# Antibody Fv designs against a Gemmatimonadota type II toxin-antitoxin system RelE/ParE family toxin

Target sequence: MRGKRIELEFIYTPLFERSIKGLLDDEAMRLVERLLLEAPETGNVVAGTGGVRKIRVGLPGRGKRGGGRVIYFYVAVRSRIYFLLGYAKNRAVDLTPLEKRVLRTLASQLQREE

Starting Fv, numbered sequentially along each chain: VH: EVQLVESGGGLVQPGKSLKLSCEASGFKFSNSFMHWVRQAPGRGLESVAYISLSSSKSKYADAVKGRFTVSRDNAKNLLFLQMNILKSEDTAMYYCARGFYPLDYWGQGTMVTVSS VL: DIQMTQSPSSLPASLGDRVTINCQASQDIEGILNWYQQKPGKAPKLLIYYVEVLEDGVPSRFSGSGSGRDSSFTISSLESEDIGSYYCQQSREFLGTFGPGTKLEIK

The predicted pose of the binder on its target:
Amino acid sequence: MRGKRIELEFIYTPLFERSIKGLLDDEAMRLVERLLLEAPETGNVVAGTGGVRKIRVGLPGRGKRGGGRVIYFYVAVRSRIYFLLGYAKNRAVDLTPLEKRVLRTLASQLQREE
Amino acid sequence: EVQLVESGGGLVQPGKSLKLSCEASGFKFSNSFMHWVRQAPGRGLESVAYISLSSSKSKYADAVKGRFTVSRDNAKNLLFLQMNILKSEDTAMYYCARGFYPLDYWGQGTMVTVSS
Amino acid sequence: DIQMTQSPSSLPASLGDRVTINCQASQDIEGILNWYQQKPGKAPKLLIYYVEVLEDGVPSRFSGSGSGRDSSFTISSLESEDIGSYYCQQSREFLGTFGPGTKLEIK
Repeated sequence: MRGKRIELEFIYTPLFERSIKGLLDDEAMRLVERLLLEAPETGNVVAGTGGVRKIRVGLPGRGKRGGGRVIYFYVAVRSRIYFLLGYAKNRAVDLTPLEKRVLRTLASQLQREE
Repeated sequence: EVQLVESGGGLVQPGKSLKLSCEASGFKFSNSFMHWVRQAPGRGLESVAYISLSSSKSKYADAVKGRFTVSRDNAKNLLFLQMNILKSEDTAMYYCARGFYPLDYWGQGTMVTVSS
Repeated sequence: DIQMTQSPSSLPASLGDRVTINCQASQDIEGILNWYQQKPGKAPKLLIYYVEVLEDGVPSRFSGSGSGRDSSFTISSLESEDIGSYYCQQSREFLGTFGPGTKLEIK
């Protein structure tokens, strides 16, 4: 018997869309969506965020050092992925304590609202 | 280009009803939480209601609970506010706004005047 | 319910002044606070979200800071186009609540 394909709903939050402007195009996001359809829990959990995950994505035209990060929240019981934040790898600090607090609060609200 | 266009405002007598609409374009409407925010003339901003992506959750300011109902039609990209038992203190400009916080795009508003 | 206060309510200032507006929540809001500008006769516009992050296209003379219950908004050098009302909003809880506003006027 062949394995079932997971159906997922992808929600692009306004914060995410603002954060990826000029960084991640539609083609990059299609690749991210394909990866997450195959394995929605593939991203590492970011400590202190209540289950928010991080995945790396290649950035077209950026060369060897080009890389992006996509921050998402997976709600398995609803088969949903919320895209929360995107950024380039060249940041000196990955996620700041403030960003982690914001992500934790958003994850808690998303878990309760839907 | 994101656009939000409110309609349905006007002059109405106390105790009557009015239904506001907001037509959205330039984004995937079904992927956004939607809000109504009002502003009485010369006063500050007041959150009125929000509604979740699938309409499974909504919340209301205490001042409008039991009188106002927020709803949405994702197939038509429409957000609604049904306002019943209108009072003079409901007189305000009513804005449609999108966001999972912050509220990053706002319409230009539709004016509701409740007066005898 | 999270109540918001904001001071001053009215702020007359001169071009080039440094202007500061303060906002306080009734409980800790964990950095989930936004600032909006409303020019006369216009809809509100997002300036700053999550205390300190500037919305795209917002000039660098605008800034925000804060922690816990307290936040502030600063214009480093006031320009004529900055006239209007400014509102903070907590969104730690749905339904997000606004401060009462600050009306910024040129003397």

All structures and binding outcomes described here were computed, not measured.

## Design 1

Heavy-chain Ser56 to Arg raised predicted binding over the starting reference. This CDR-H2 position exchanged a hydrogen bond to target Glu114 for packing against target Arg78, placing its positive charge near both Arg78 and Arg80. These contacts did not readily explain the gain. The design became the reference.

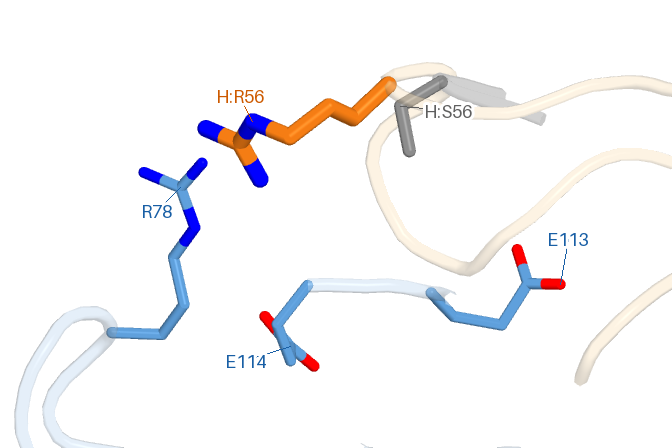
Heavy-chain Ser56 to Arg beside target Arg78, Glu113 and Glu114, with the old side chain gray, the new orange and target residues blue. In every panel, a dashed line is a polar contact in that particular model; the text follows the consensus of the predictions, so the two can differ.

## Design 2

In the variant combining light-chain Ile32 to Asn, Glu52 to Trp and Arg92 to Leu, predicted recognition was far poorer. Ile32 had packed against target Val102 and Thr105, Glu52 against Leu98, and Arg92 against Thr105. The new complex could not be placed reliably, and no single mutation could be blamed. The reference stood.

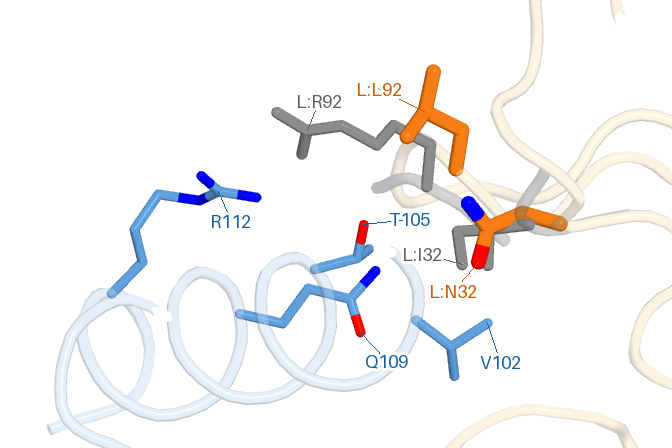
Light-chain Arg92 to Leu and Ile32 to Asn, with target Val102, Thr105, Gln109 and Arg112.

## Design 3

For light-chain Ser91 to Tyr, predicted binding declined, and the mutation was dropped. The CDR-L3 serine had formed a backbone hydrogen bond to target Gln109, whereas tyrosine made no consistent contact. Heavy-chain contacts around target Glu113 also rearranged, suggesting that the bulky ring disturbed the fit.

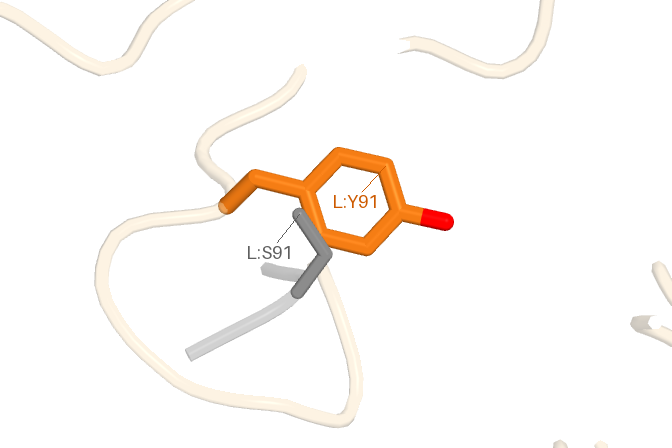
Light-chain Ser91 to Tyr, with no target residue near enough to draw.

## Design 4

Heavy-chain Tyr50 to Thr, with light-chain Tyr50 to Ile and Glu93 to Thr, left predicted binding about level. Light-chain Ile50 kept target Val102 and exchanged Leu15 for Leu98, plausibly preserving hydrophobic packing. The other two positions had only grazed the target. The reference was unchanged.

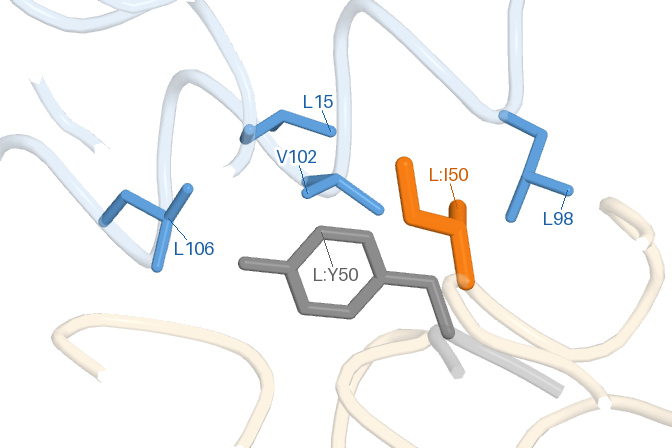
Light-chain Tyr50 to Ile, with target Leu15, Leu98, Val102 and Leu106.

## Design 5

In the variant carrying heavy-chain Phe100 to Met, light-chain Tyr50 to His and light-chain Ser91 to Lys, modelled recognition was far poorer. Phe100 had packed against target Leu110, Tyr50 against Leu15 and Val102, and Ser91 had bonded to Gln109 through the backbone. No dependable binding mode emerged, and the individual effects were inseparable. All three mutations were discarded.

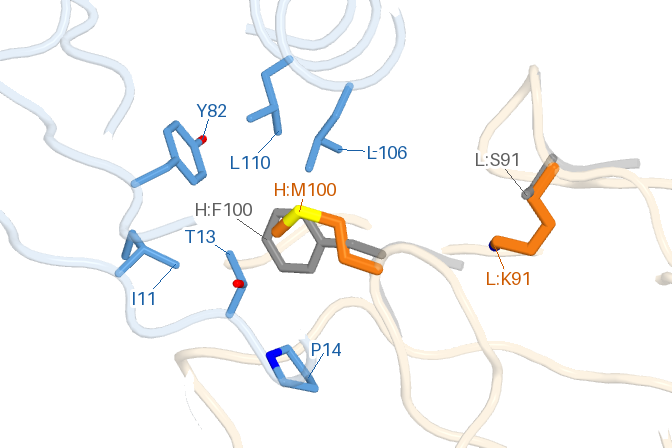
Heavy-chain Phe100 to Met and light-chain Ser91 to Lys, with target Ile11, Pro14, Tyr82, Leu106 and Leu110.

## Design 6

With light-chain Phe94 to Met, predicted binding improved. The CDR-L3 phenylalanine had lacked a stable contact in the reference, while methionine packed against target Gln109 and Glu113. Its flexible chain probably followed the helix surface better than a rigid ring. Light-chain Tyr49 also gained packing against target Leu15. This design became the reference.

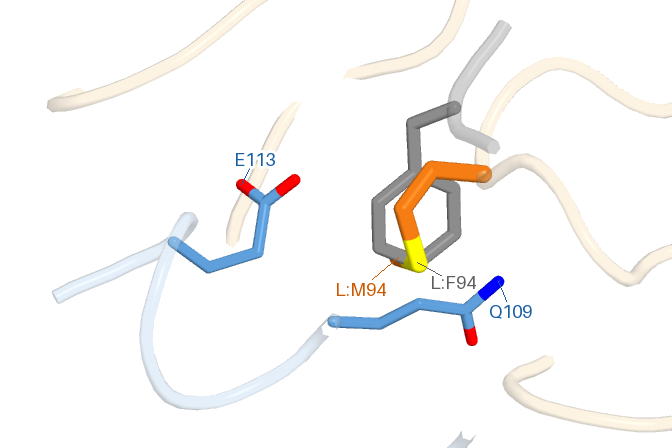
Light-chain Phe94 to Met, with target Gln109 and Glu113.

## Design 7

Light-chain Asp28 to Ser lowered predicted binding and was not kept. The CDR-L1 aspartate had formed a salt bridge with target Arg101. Neutral serine made no lasting contact, so the lost charge pair was the likely cause.

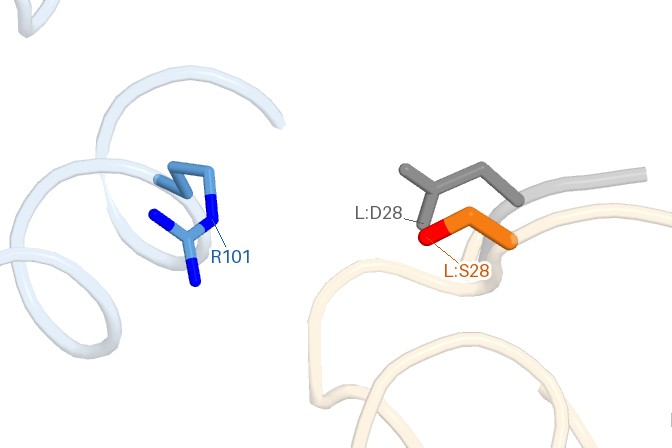
Light-chain Asp28 to Ser, with target Arg101.

## Design 8

In the heavy-chain Leu53 to Asn variant, predicted recognition was far poorer. The CDR-H2 leucine had packed against Ile11 on a target strand, but asparagine merely brushed Glu9, Ile11 and Tyr82. A polar amide apparently could not replace that hydrophobic contact. Leucine was retained.

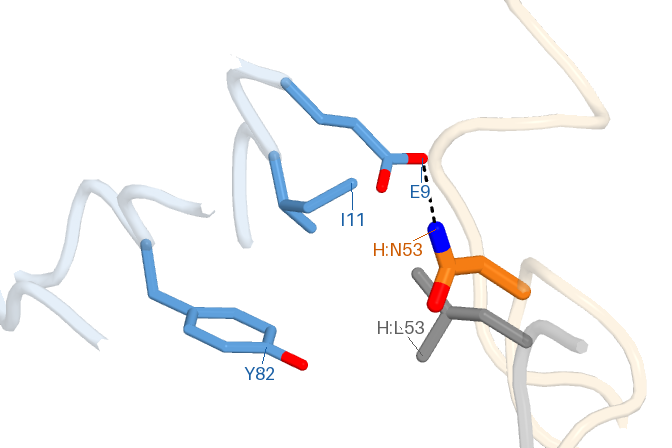
Heavy-chain Leu53 to Asn, with target Glu9, Ile11 and Tyr82.

## Design 9

For light-chain Asp28 to Trp, computed binding weakened. The salt bridge to target Arg101 again disappeared, and tryptophan found no replacement contact. Since small and large neutral residues both fell short, charge seemed to matter more than size. Aspartate stayed.

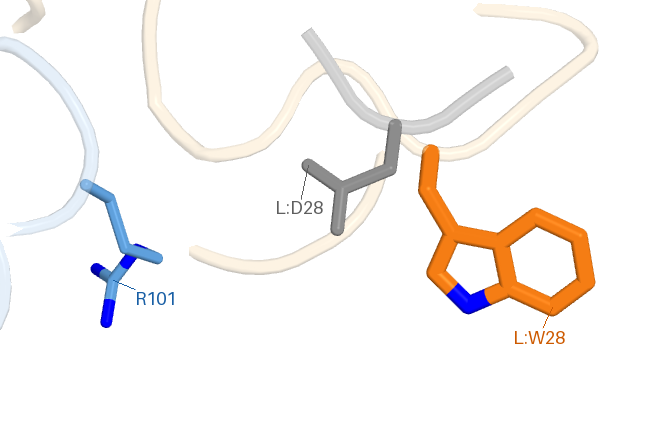
Light-chain Asp28 to Trp, with target Arg101.

## Design 10

Heavy-chain Ser54 to Glu left predicted binding essentially unmoved. The CDR-H2 serine had made no regular contact. Glutamate formed a salt bridge with target Arg80 but also approached the negative target Glu9, and the two effects may have cancelled. The reference stood.

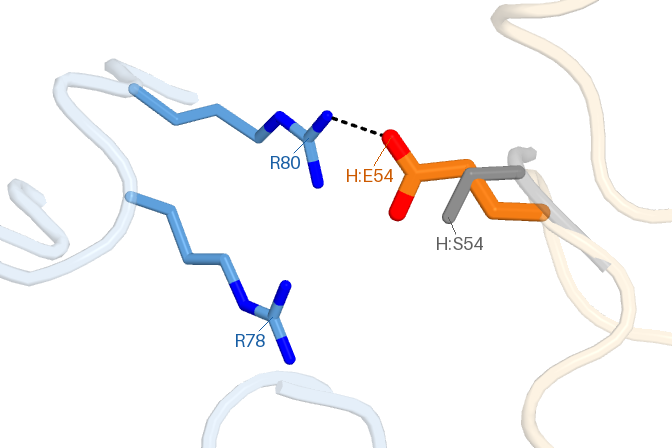
Heavy-chain Ser54 to Glu, with target Arg78 and Arg80.

## Design 11

In the heavy-chain Asn31 to His variant, modelled recognition was about the same. Histidine preserved this CDR-H1 position's packing against target Ile11 and hydrogen bond to the Phe10 backbone, adding packing and a hydrogen bond with Glu9. Light-chain Tyr49 lost target Leu15, possibly offsetting those additions. The reference was unchanged.

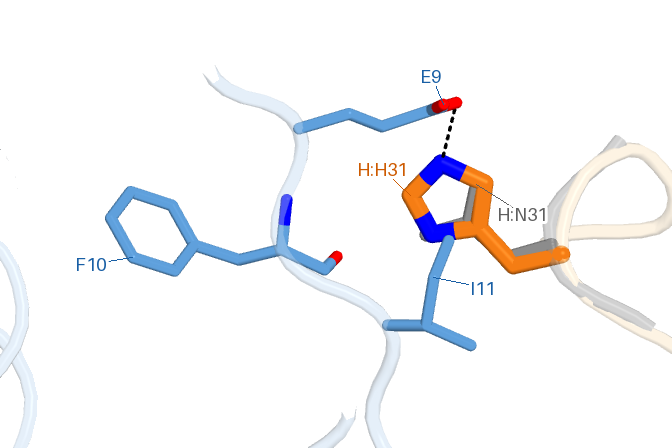
Heavy-chain Asn31 to His, with target Glu9, Phe10 and Ile11.

## Design 12

With heavy-chain Phe33 to Met, Gly99 to Asn and Tyr105 to Lys, predicted binding fell sharply. Phe33 had packed against target Leu110 and Glu113, while Gly99 and Tyr105 had lightly touched Pro14 and Arg18, respectively. No replacement held a contact, the Fv shifted, and heavy-chain Leu53 lost target Ile11. The cause could not be isolated, and the design was set aside.

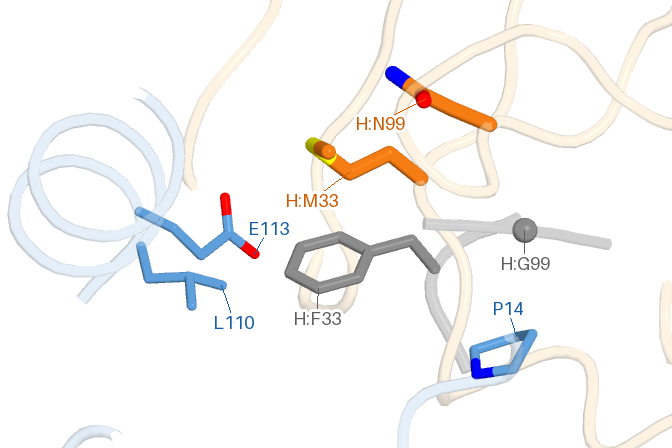
Heavy-chain Phe33 to Met and Gly99 to Asn, with target Pro14, Leu110 and Glu113.

## Design 13

Light-chain Tyr50 to Phe reduced predicted binding and was not kept. The CDR-L2 ring retained target Val102 but exchanged Glu99 for Leu15, and light-chain Met94 lost target Glu113. The hydroxyl may have helped position the ring, although isoleucine, which lacks one, had been tolerated alongside other mutations in design 4.

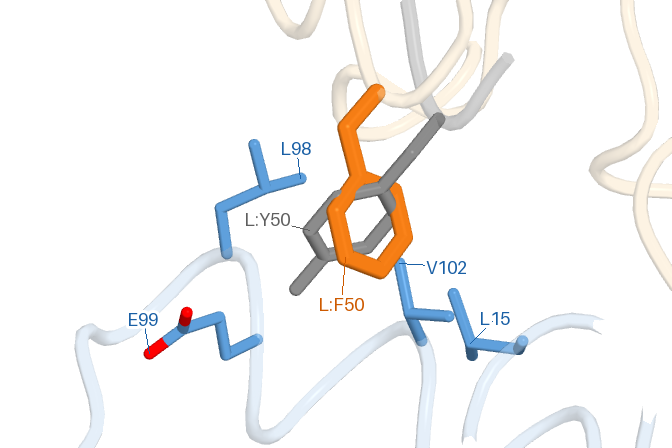
Light-chain Tyr50 to Phe, with target Leu15, Leu98, Glu99 and Val102.

## Design 14

In the heavy-chain Phe33 to Tyr variant, predicted recognition was poorer. Phenylalanine's packing against target Leu110 and Glu113 gave way to glancing contacts with those residues and Tyr82. The added hydroxyl probably fitted badly in this partly hydrophobic site. Phenylalanine was retained.

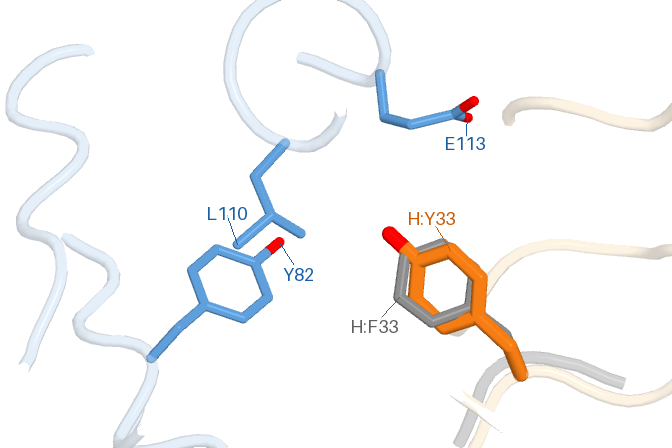
Heavy-chain Phe33 to Tyr, with target Tyr82, Leu110 and Glu113.

## Design 15

For heavy-chain Asn31 to His and Ser54 to Glu together with light-chain Ile32 to Leu, predicted binding improved greatly. His31 and Glu54 repeated their contacts from designs 11 and 10. In CDR-L1, Leu32 kept target Val102 and Thr105 and additionally reached Leu106. Heavy-chain Leu53 gained target Arg80 and Tyr82, and heavy-chain Pro102 gained target Pro14.

The heavy-chain mutations had each been neutral alone, but Leu32 was never tested separately, so the gain could have reflected its deeper packing or the combination. This design became the reference.

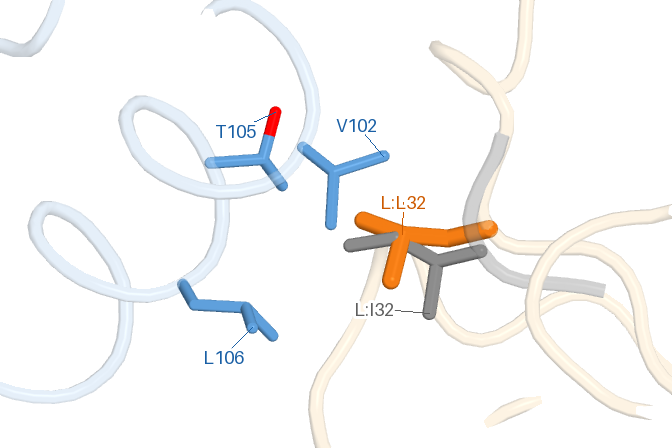
Light-chain Ile32 to Leu, with target Val102, Thr105 and Leu106.

## Design 16

Light-chain Val53 to Ile lowered predicted binding and was dropped. Neither residue consistently touched the target from this CDR-L2 position. However, heavy-chain Leu53, Phe100 and Tyr101 lost contacts with target Arg80, Thr13 and the Leu15 backbone, respectively, suggesting an indirect effect.

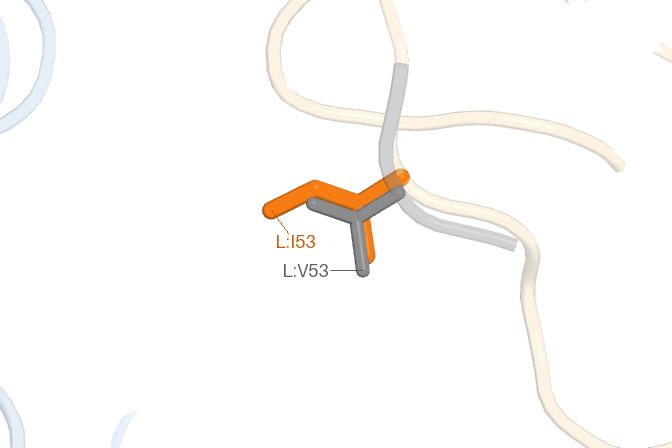
Light-chain Val53 to Ile, with no target residue within drawing range.

## Final design and target preferences

Design 15 was best overall, with a confidently modelled interface and far better predicted binding than the start. It carried heavy-chain His31, Glu54 and Arg56, and light-chain Leu32 and Met94.

Final sequence: VH: EVQLVESGGGLVQPGKSLKLSCEASGFKFSHSFMHWVRQAPGRGLESVAYISLESRKSKYADAVKGRFTVSRDNAKNLLFLQMNILKSEDTAMYYCARGFYPLDYWGQGTMVTVSS VL: DIQMTQSPSSLPASLGDRVTINCQASQDIEGLLNWYQQKPGKAPKLLIYYVEVLEDGVPSRFSGSGSGRDSSFTISSLESEDIGSYYCQQSREMLGTFGPGTKLEIK

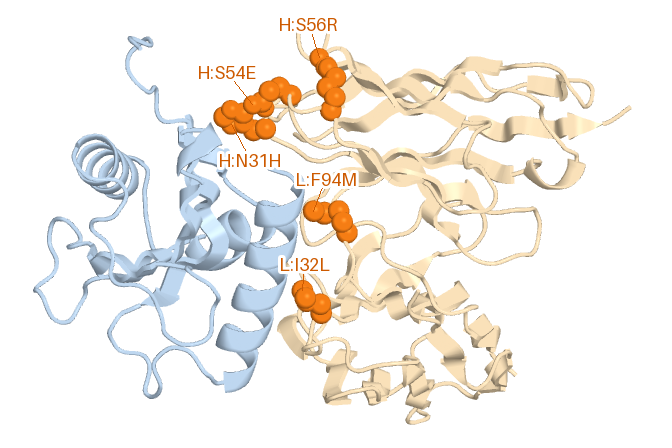
The final complex, with the target pale blue, the Fv pale orange and mutated side chains as orange spheres.

The predictions favored hydrophobic side chains at the core: heavy-chain Leu53 on target Ile11 and Tyr82, heavy-chain Phe33 on target Leu110 and Glu113, and flexible light-chain Met94 on target Gln109 and Glu113. Heavy-chain Phe100 and Tyr101 and light-chain Leu32 surrounded target Leu106, although none was tested alone. Tyrosine was preferred over phenylalanine at light-chain 50, against target Glu99 and Val102.

Acidic residues suited the target's basic patches. Light-chain Asp28 outperformed both neutral replacements, though Glu30 of that chain supplied the final salt bridge to target Arg101. Heavy-chain Asp104 and light-chain Glu55 paired with target Arg18, and light-chain Asp56 with target Lys21.

The predictions disfavored a polar amide at heavy-chain 53, an added hydroxyl at heavy-chain 33, loss of charge at light-chain 28, and extra bulk at light-chain 53 or 91.